User: This site on a U6 snRNA-associated Sm-like protein from Vairimorpha mixes oily side chains on its strands with charged and polar groups nearby. How can a small binder cover the first kind while accommodating the second?

The target sequence: MLPPLEYLTLFIKSKVTVIMKDGEIYNGLLEGVDNHINIMISDYNENMNNKIMFIRGENICCIGEKM

The starting minibinder, 84 residues long: PPPSSEPSRRLALLVIRLLKEVERALNDPDADFELKNAAAFGSSSGGKGSRAELEEIREDVKSFLRSMVERGELSEEEIEALRQ

Predicted complex (target, then binder):
């Protein structure tokens, strides 16, 4: 069984879907993760701006690779 | 070569930028709308008791950066260079 952090590192630089405990859903490129499952995701559209989202692990319901 | 720059350095720049935005929001409540979007407070908007949450986020972002150092992805020297 992979630890949650090791599992998530397999998806770094991959498209992921994050489902929040409040039901919100975010899609983006997984830029990084820490040992508290805090994550950084970025906009994977063609826009190369600096828009990023830091998501606290406390608020995450689940994370999965998007296709 | 920019495409081959360390993914860790790129991530560190994003984390440091976020940390600066959180610090600014703690000093100026009017800046919280951008931070909430950037920090994804669960899509929460507007001024609830968000200062305590911002302080927690600041510590979480610092911990995120420290985790990168502990994993050997970045050195404290590199972080210092990126913070200028």
């Amino acid at each position: 069984m992979l630890p949650p952090l090791e599992y998530l590192t397999l998806f770094i630089k991959s498209k992921v879907t994050v489902i929040m405990k409040d039901g919100e859903i975010y899609n983006g490129l997984l830029e990084g993760v820490d040992n508290h499952i805090n994550i950084m995701i970025s906009d994977y559209n063609e826009n190369m701006n600096n828009k990023i989202m830091f998501i606290r692990g406390e608020n995450i319901c689940c994370i999965g690779e998007k296709m | 070569p920019p495409p081959s720059s360390e993914p860790s350095r790129r991530l560190a720049l994003l984390v440091i930028r976020l940390l600066k935005e959180v610090e600014r929001a703690l000093n100026d409540p009017d800046a919280d709308f951008e931070l909430k979007n950037a920090a994804a407070f669960g899509s929460s908007s507007g001024g609830k008791g968000s200062r305590a949450e911002l302080e927690e986020i600041r510590e979480d972002v610092k911990s995120f950066l420290r985790s990168m150092v502990e994993r050997g992805e970045l050195s404290e020297e590199e972080i210092e260079a990126l913070r200028q």

Expert: All structures and binding outcomes here are computed, not measured. At the start, the binder's first helix lays L11, L14, V15 and L18 across target M40, I52 and F54. On its second helix, F64 nestles among target G32 to D34, N38 to M40, and F54, while binder E56 and D60 form salt bridges with target R56.

User: What do the binder substitutions V to L at position 61 and E to L at position 73 do?

Expert: They give a predicted gain, and this becomes the working design. Second-helix L61 rests on target F54 as V61 does, and loop position 73 has no lasting contact either way. Binder L18 also reaches target M40. The longer L61 may fill space better, though neither substitution is tested alone.

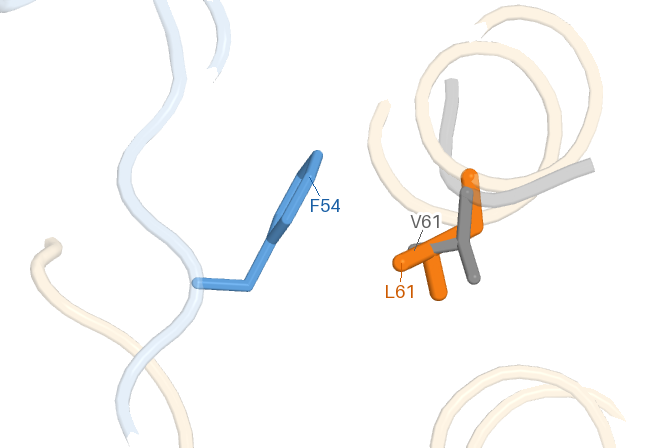
V to L at position 61 beside target F54, with the old side chain gray, the new one orange and target residues blue. These views use one predicted model apiece and draw its polar contacts as dashes; the text follows the consensus of the predictions, so the two can differ.

User: And R to V at position 17, D to N at 60, F to P at 64 and R to S at 71?

Expert: The predicted loss is large, with no reliable bound arrangement, so the working design stands. Likely causes lie on the second helix: proline disrupts helices and removes F64's ring, N60 lacks the charge to pair with target R56, and S71 is probably too short to keep arginine's hydrogen bond to the target V33 backbone.

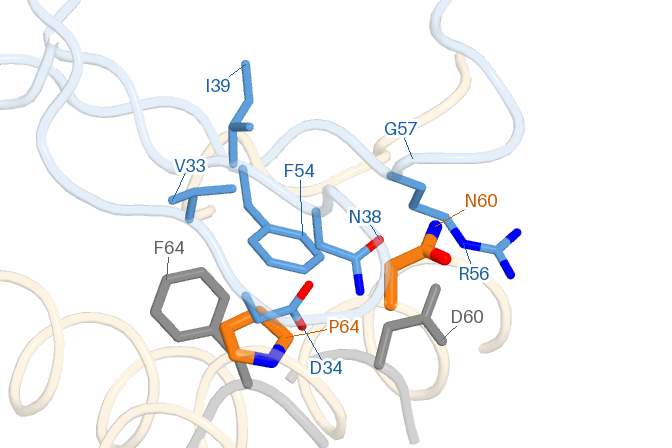
F to P at position 64 and D to N at 60, overlaid on the earlier pose near target F54 and R56.

User: What about S to N at position 8, L to K at 14, G to P at 42 and S to T at 67?

Expert: These are predicted to strengthen binding and are carried forward. Loop G42 only skims the target, whereas P42 sits against target Y26, M53 and I55, plausibly adding nonpolar surface and stiffness. K14 and T67 preserve contacts with target I52 and D34, respectively, and N8 makes none. Binder R10 loses its salt bridge to target E31.

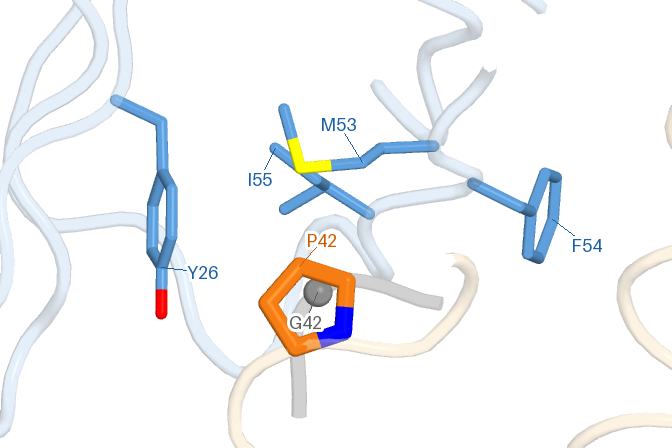
G to P at position 42 beside target Y26, M53, F54 and I55.

User: A to R at position 40 with S to A at 63?

Expert: The predicted effect is negative, and neither is kept. Loop position 40 retains its backbone hydrogen bond to target F54. A63 still brushes target D34 but no longer H36, and binder D60 leaves target N38, perhaps loosening this polar edge.

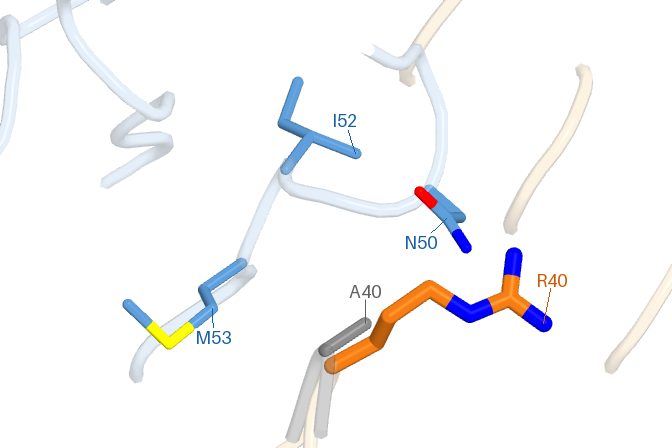
A to R at position 40 near target N50, I52 and M53.

User: How about L to R at position 11, R to N at 17, P to R at 42 and S to T at 63?

Expert: This design is expected to reduce affinity sharply and is dropped, as no credible complex emerges. Charged arginines probably suit neither L11's place on target M40 nor P42's against target Y26, M53 and I55.

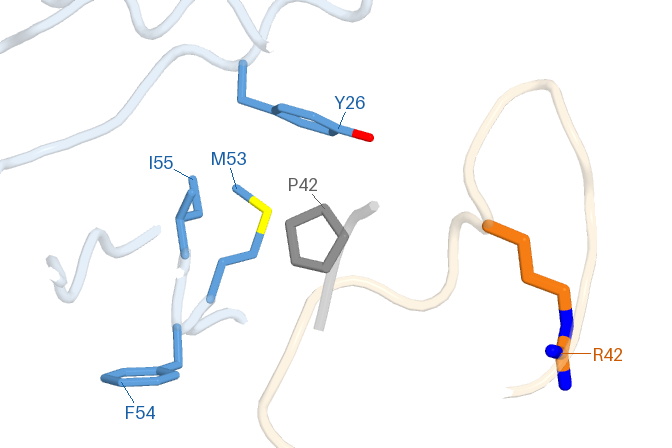
P to R at position 42, overlaid on the earlier pose near target Y26, M53 and I55.

User: R to T at position 17 and E to R at 59?

Expert: A predicted gain brings both into the working design. Neither helical position holds a steady target contact before or after, so the contacts do not explain it.

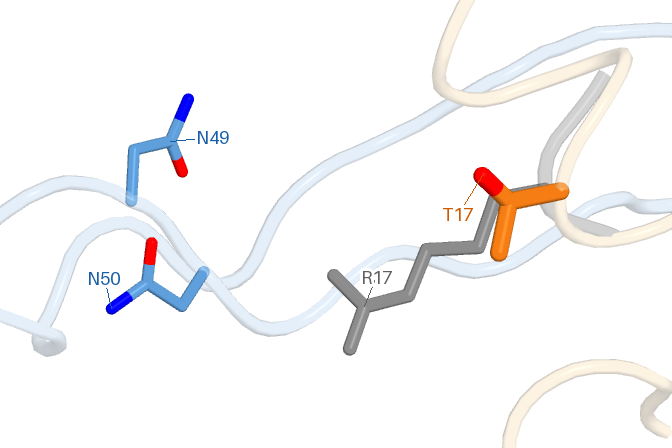
R to T at position 17 with target N49 and N50.

User: What follows from P to D at position 42, L to I at 61, F to H at 64 and R to H at 71?

Expert: Binding is predicted to weaken greatly, with no dependable placement, and all are discarded. D42 puts charge where proline meets a nonpolar patch, and H64 is smaller and more polar than phenylalanine. H71 may also miss arginine's hydrogen bonds to target V33 and N35. Any of these could contribute.

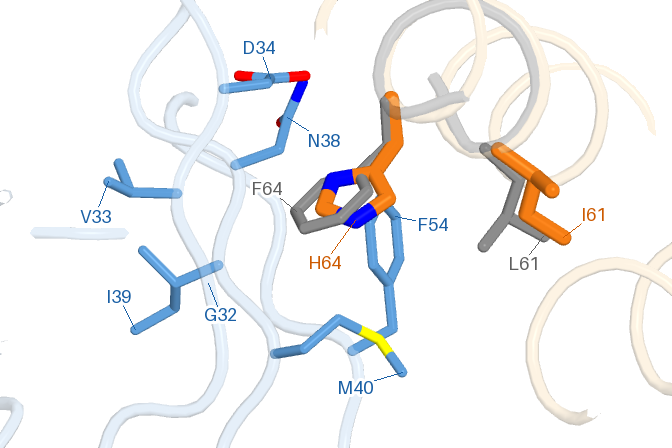
F to H at position 64 and L to I at 61, overlaid on the earlier pose near target M40 and F54.

User: L to I at position 18, G to F at 49, K to R at 62 and T to S at 67?

Expert: A large predicted loss leaves the working design unchanged. First-helix L18 presses on target M40 and I52, which I18 merely grazes, and binder R71 loses its hydrogen bond to target N35. S67 still meets target D34, while positions 49 and 62 stay off the interface.

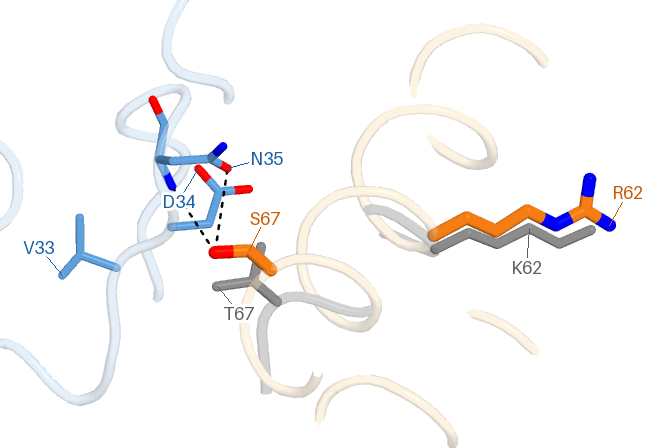
T to S at position 67 and K to R at 62, with target V33, D34 and N35.

User: What if L to I at position 18 comes with F to Y at 33 instead?

Expert: Again the predicted effect is strongly negative, and the pair is dropped. I18 only brushes target M40 and F54, and loop position 33 has no steady contact either way. The shared substitution is the natural suspect: isoleucine branches closer to the backbone and seems unable to reproduce leucine's fit.

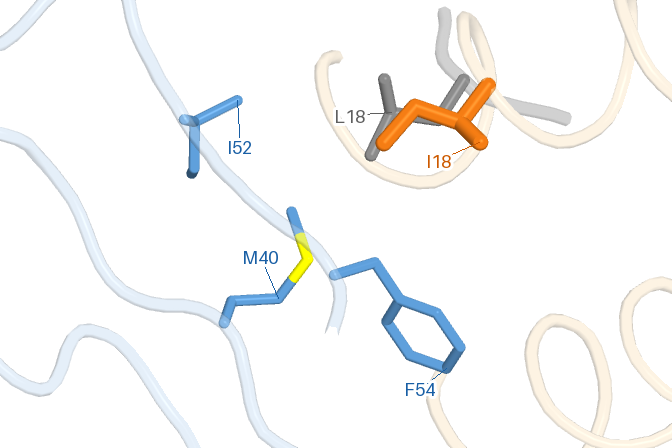
L to I at position 18 beside target M40, I52 and F54.

User: A to P at position 38 and F to L at 41?

Expert: They are expected to reduce affinity greatly and are not kept. Loop F41 leans on target F54, but L41 does not, and neighbouring P42 loses target Y26, M53 and I55. P38 offers just a glancing touch on target M53. The loop apparently slips from its seat.

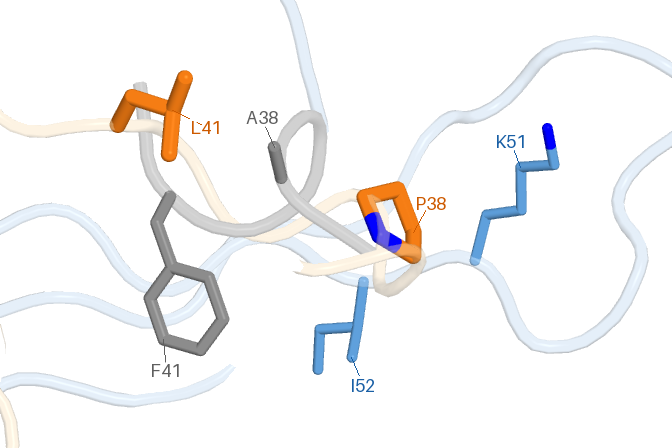
A to P at position 38 and F to L at 41 near target K51 and I52, with the old binder overlaid on the new pose.

User: And I to V at position 16, E to D at 21, D to E at 30 and L to I at 74?

Expert: These are expected to enhance affinity and join the working design. None of the positions contacts the target steadily, before or after. Binder S63 gains a hydrogen bond to target D34 while binder R71 loses one to target N35, so any cause appears indirect.

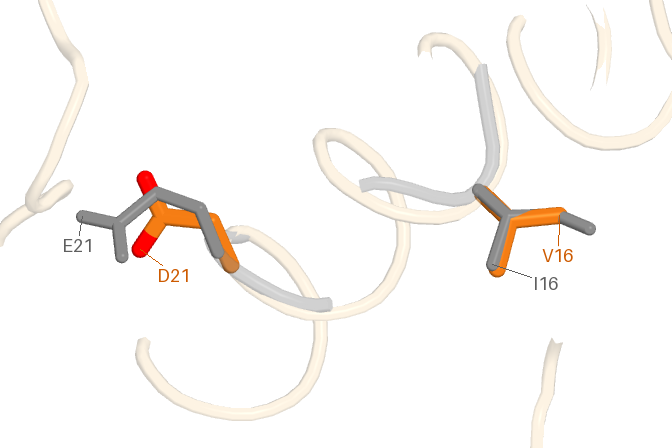
I to V at position 16 and E to D at 21, with no target residue close enough to draw.

User: E to D at position 56 with F to A at 64?

Expert: The predicted loss is large, with no trustworthy complex, so both are rejected. Alanine's methyl cannot fill the space F64 occupies by target M40 and F54. D56 keeps its charge but may reach target R56 less easily.

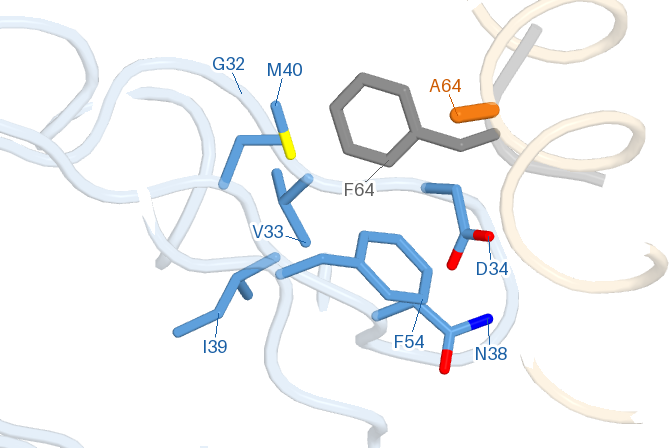
F to A at position 64, overlaid on the earlier pose near target V33, M40 and F54.

User: What of F to V at position 41, E to Y at 56, L to W at 61 and F to E at 64?

Expert: This design is predicted to weaken binding severely and is set aside, its placement uncertain. Binder F41, L61 and F64 all meet target F54, so shrinking, enlarging and charging them, respectively, probably dismantles that cluster. Y56 also cannot form the salt bridge to target R56.

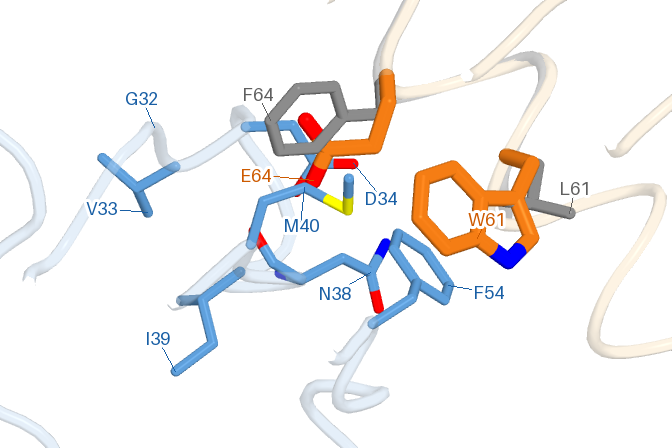
F to E at position 64 and L to W at 61, overlaid on the earlier pose near target D34, M40 and F54.

User: R to L at position 10 and F to I at 64?

Expert: The predicted effect is strongly negative, no clear binding mode appears, and neither stays. First-helix R10 has no steady contact in the working design, which points toward position 64. Being nonpolar seems insufficient there, since branched isoleucine cannot mimic a flat ring.

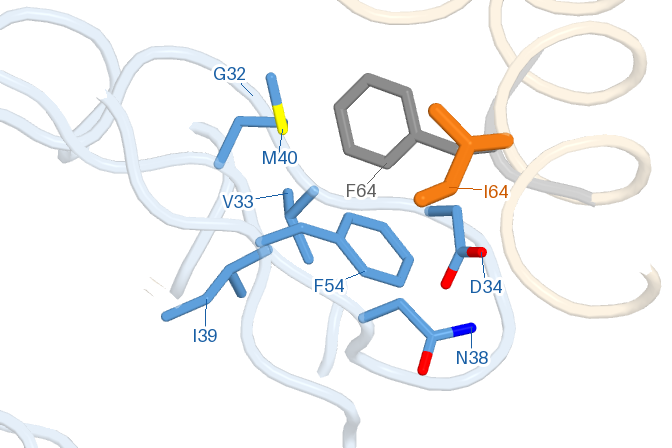
F to I at position 64, overlaid on the earlier pose near target N38, M40 and F54.

User: A to S at position 40 and I to T at 57?

Expert: Predicted binding is about the same, so the working design stands. S40 keeps the backbone bond to target F54 and adds a hydrogen bond to the target I52 backbone, while position 57 remains marginal. Binder S43 gains a hydrogen bond to target N59 and binder E70 loses one to target N35, so the changes may cancel.

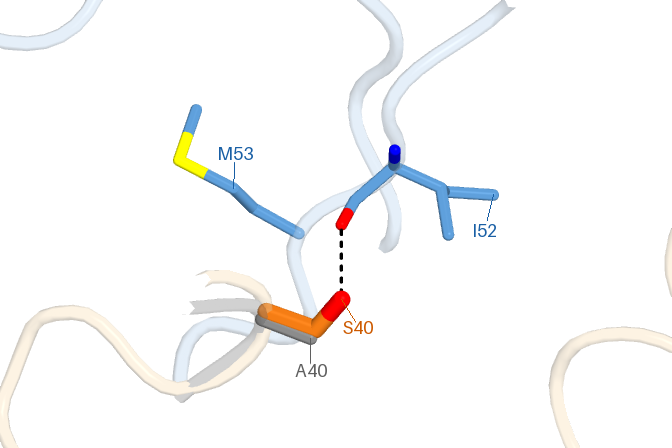
A to S at position 40 beside target I52 and M53.

User: How do L to S at position 18 and P to W at 42 fare?

Expert: They bring a large predicted loss and are dropped, with the binder no longer reliably placed. Small, polar serine probably forfeits leucine's contact with target M40, and tryptophan may be too bulky for proline's niche.

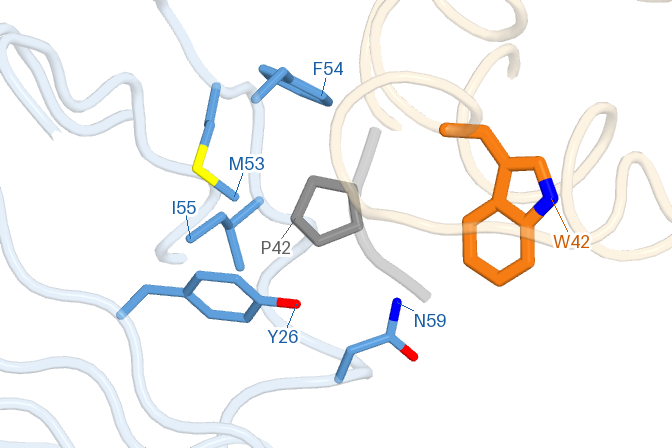
P to W at position 42, overlaid on the earlier pose near target Y26, M53 and I55.

User: L to Y at position 11 and F to Y at 64?

Expert: Affinity is expected to fall steeply, without a convincing complex, and neither is retained. Y64 keeps the ring but adds a hydroxyl that may lack room or a partner. Y11 could equally crowd target E31 and M40, where leucine rests.

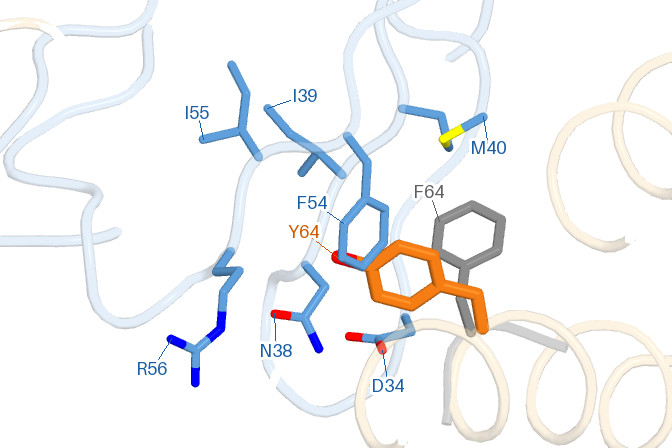
F to Y at position 64, overlaid on the earlier pose near target N38, I39 and F54.

User: S to A at position 4, L to M at 18, F to K at 33 and K to E at 36?

Expert: These are predicted to weaken binding and are left out. M18 extends leucine's contact with target M40 to I52, M53 and F54, and binder S44 gains a hydrogen bond to target N59. The substituted loop positions stay off the interface. The broader contacts do not account for the loss.

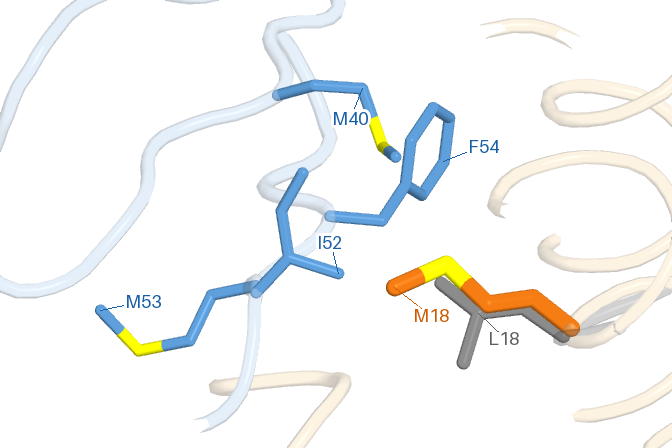
L to M at position 18 beside target M40, I52, M53 and F54.

User: L to E at position 18 with F to Y at 41?

Expert: A large predicted loss rules the pair out. E18 gives up target M40 and only skims F54, Y41 leaves target F54, and binder P42 loses its patch. Added charge and polarity probably sit poorly on this oily surface.

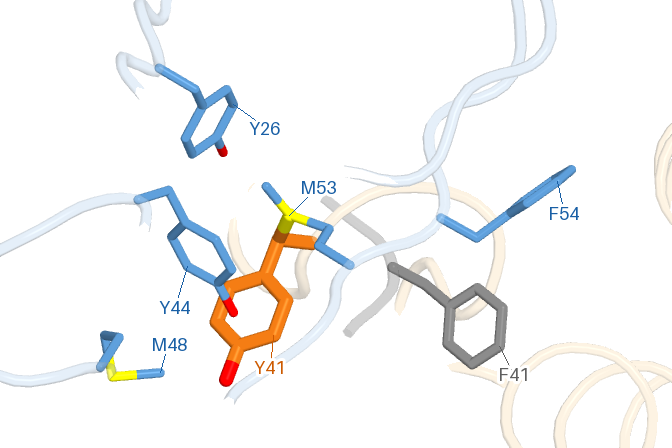
F to Y at position 41 with target Y26, M53 and F54.

User: Which design is best overall?

Expert: The working design, with a large predicted gain over the start and a confidently modelled interface. It carries N8, K14, V16, T17, D21, E30, P42, R59, L61, T67, L73 and I74.

Its sequence: PPPSSEPNRRLALKVVTLLKDVERALNDPEADFELKNAAAFPSSSGGKGSRAELEEIRRDLKSFLRTMVERGLISEEEIEALRQ

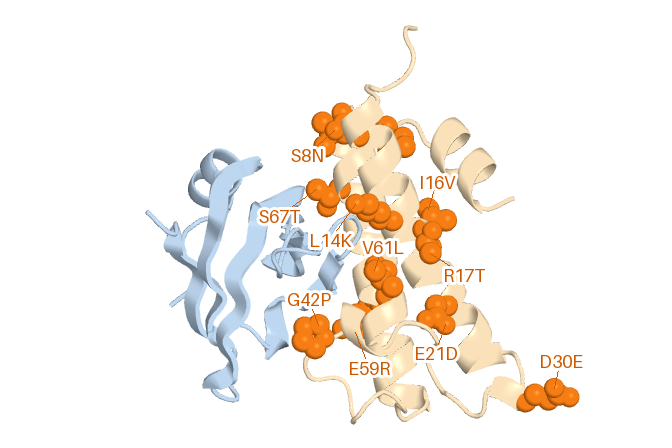
The whole final complex, with the target pale blue, the binder pale orange and side chains that differ from the start as orange spheres.

User: So what does this target want from a binder?

Expert: The predictions favor closely fitted nonpolar side chains around target M40 and F54: binder L11, V15 and L18 on the first helix, L61 and F64 on the second, and F41 in the loop. They also favor compact P42 against target Y26, M53 and I55, beside a backbone hydrogen bond from binder position 40 to target F54.

At the rim, the favored design pairs acidic E56 and D60 with target R56, while binder S63, E70 and R71 hydrogen-bond to target D34, N35 and the V33 backbone, respectively.

Because substitutions come in groups, individual roles remain inferences. Still, every design that replaces binder L11, L18, F41, P42 or F64 shows a predicted loss. The predictions argue against adding charge or polarity at those positions, and against assuming that a similar nonpolar side chain will fit as well.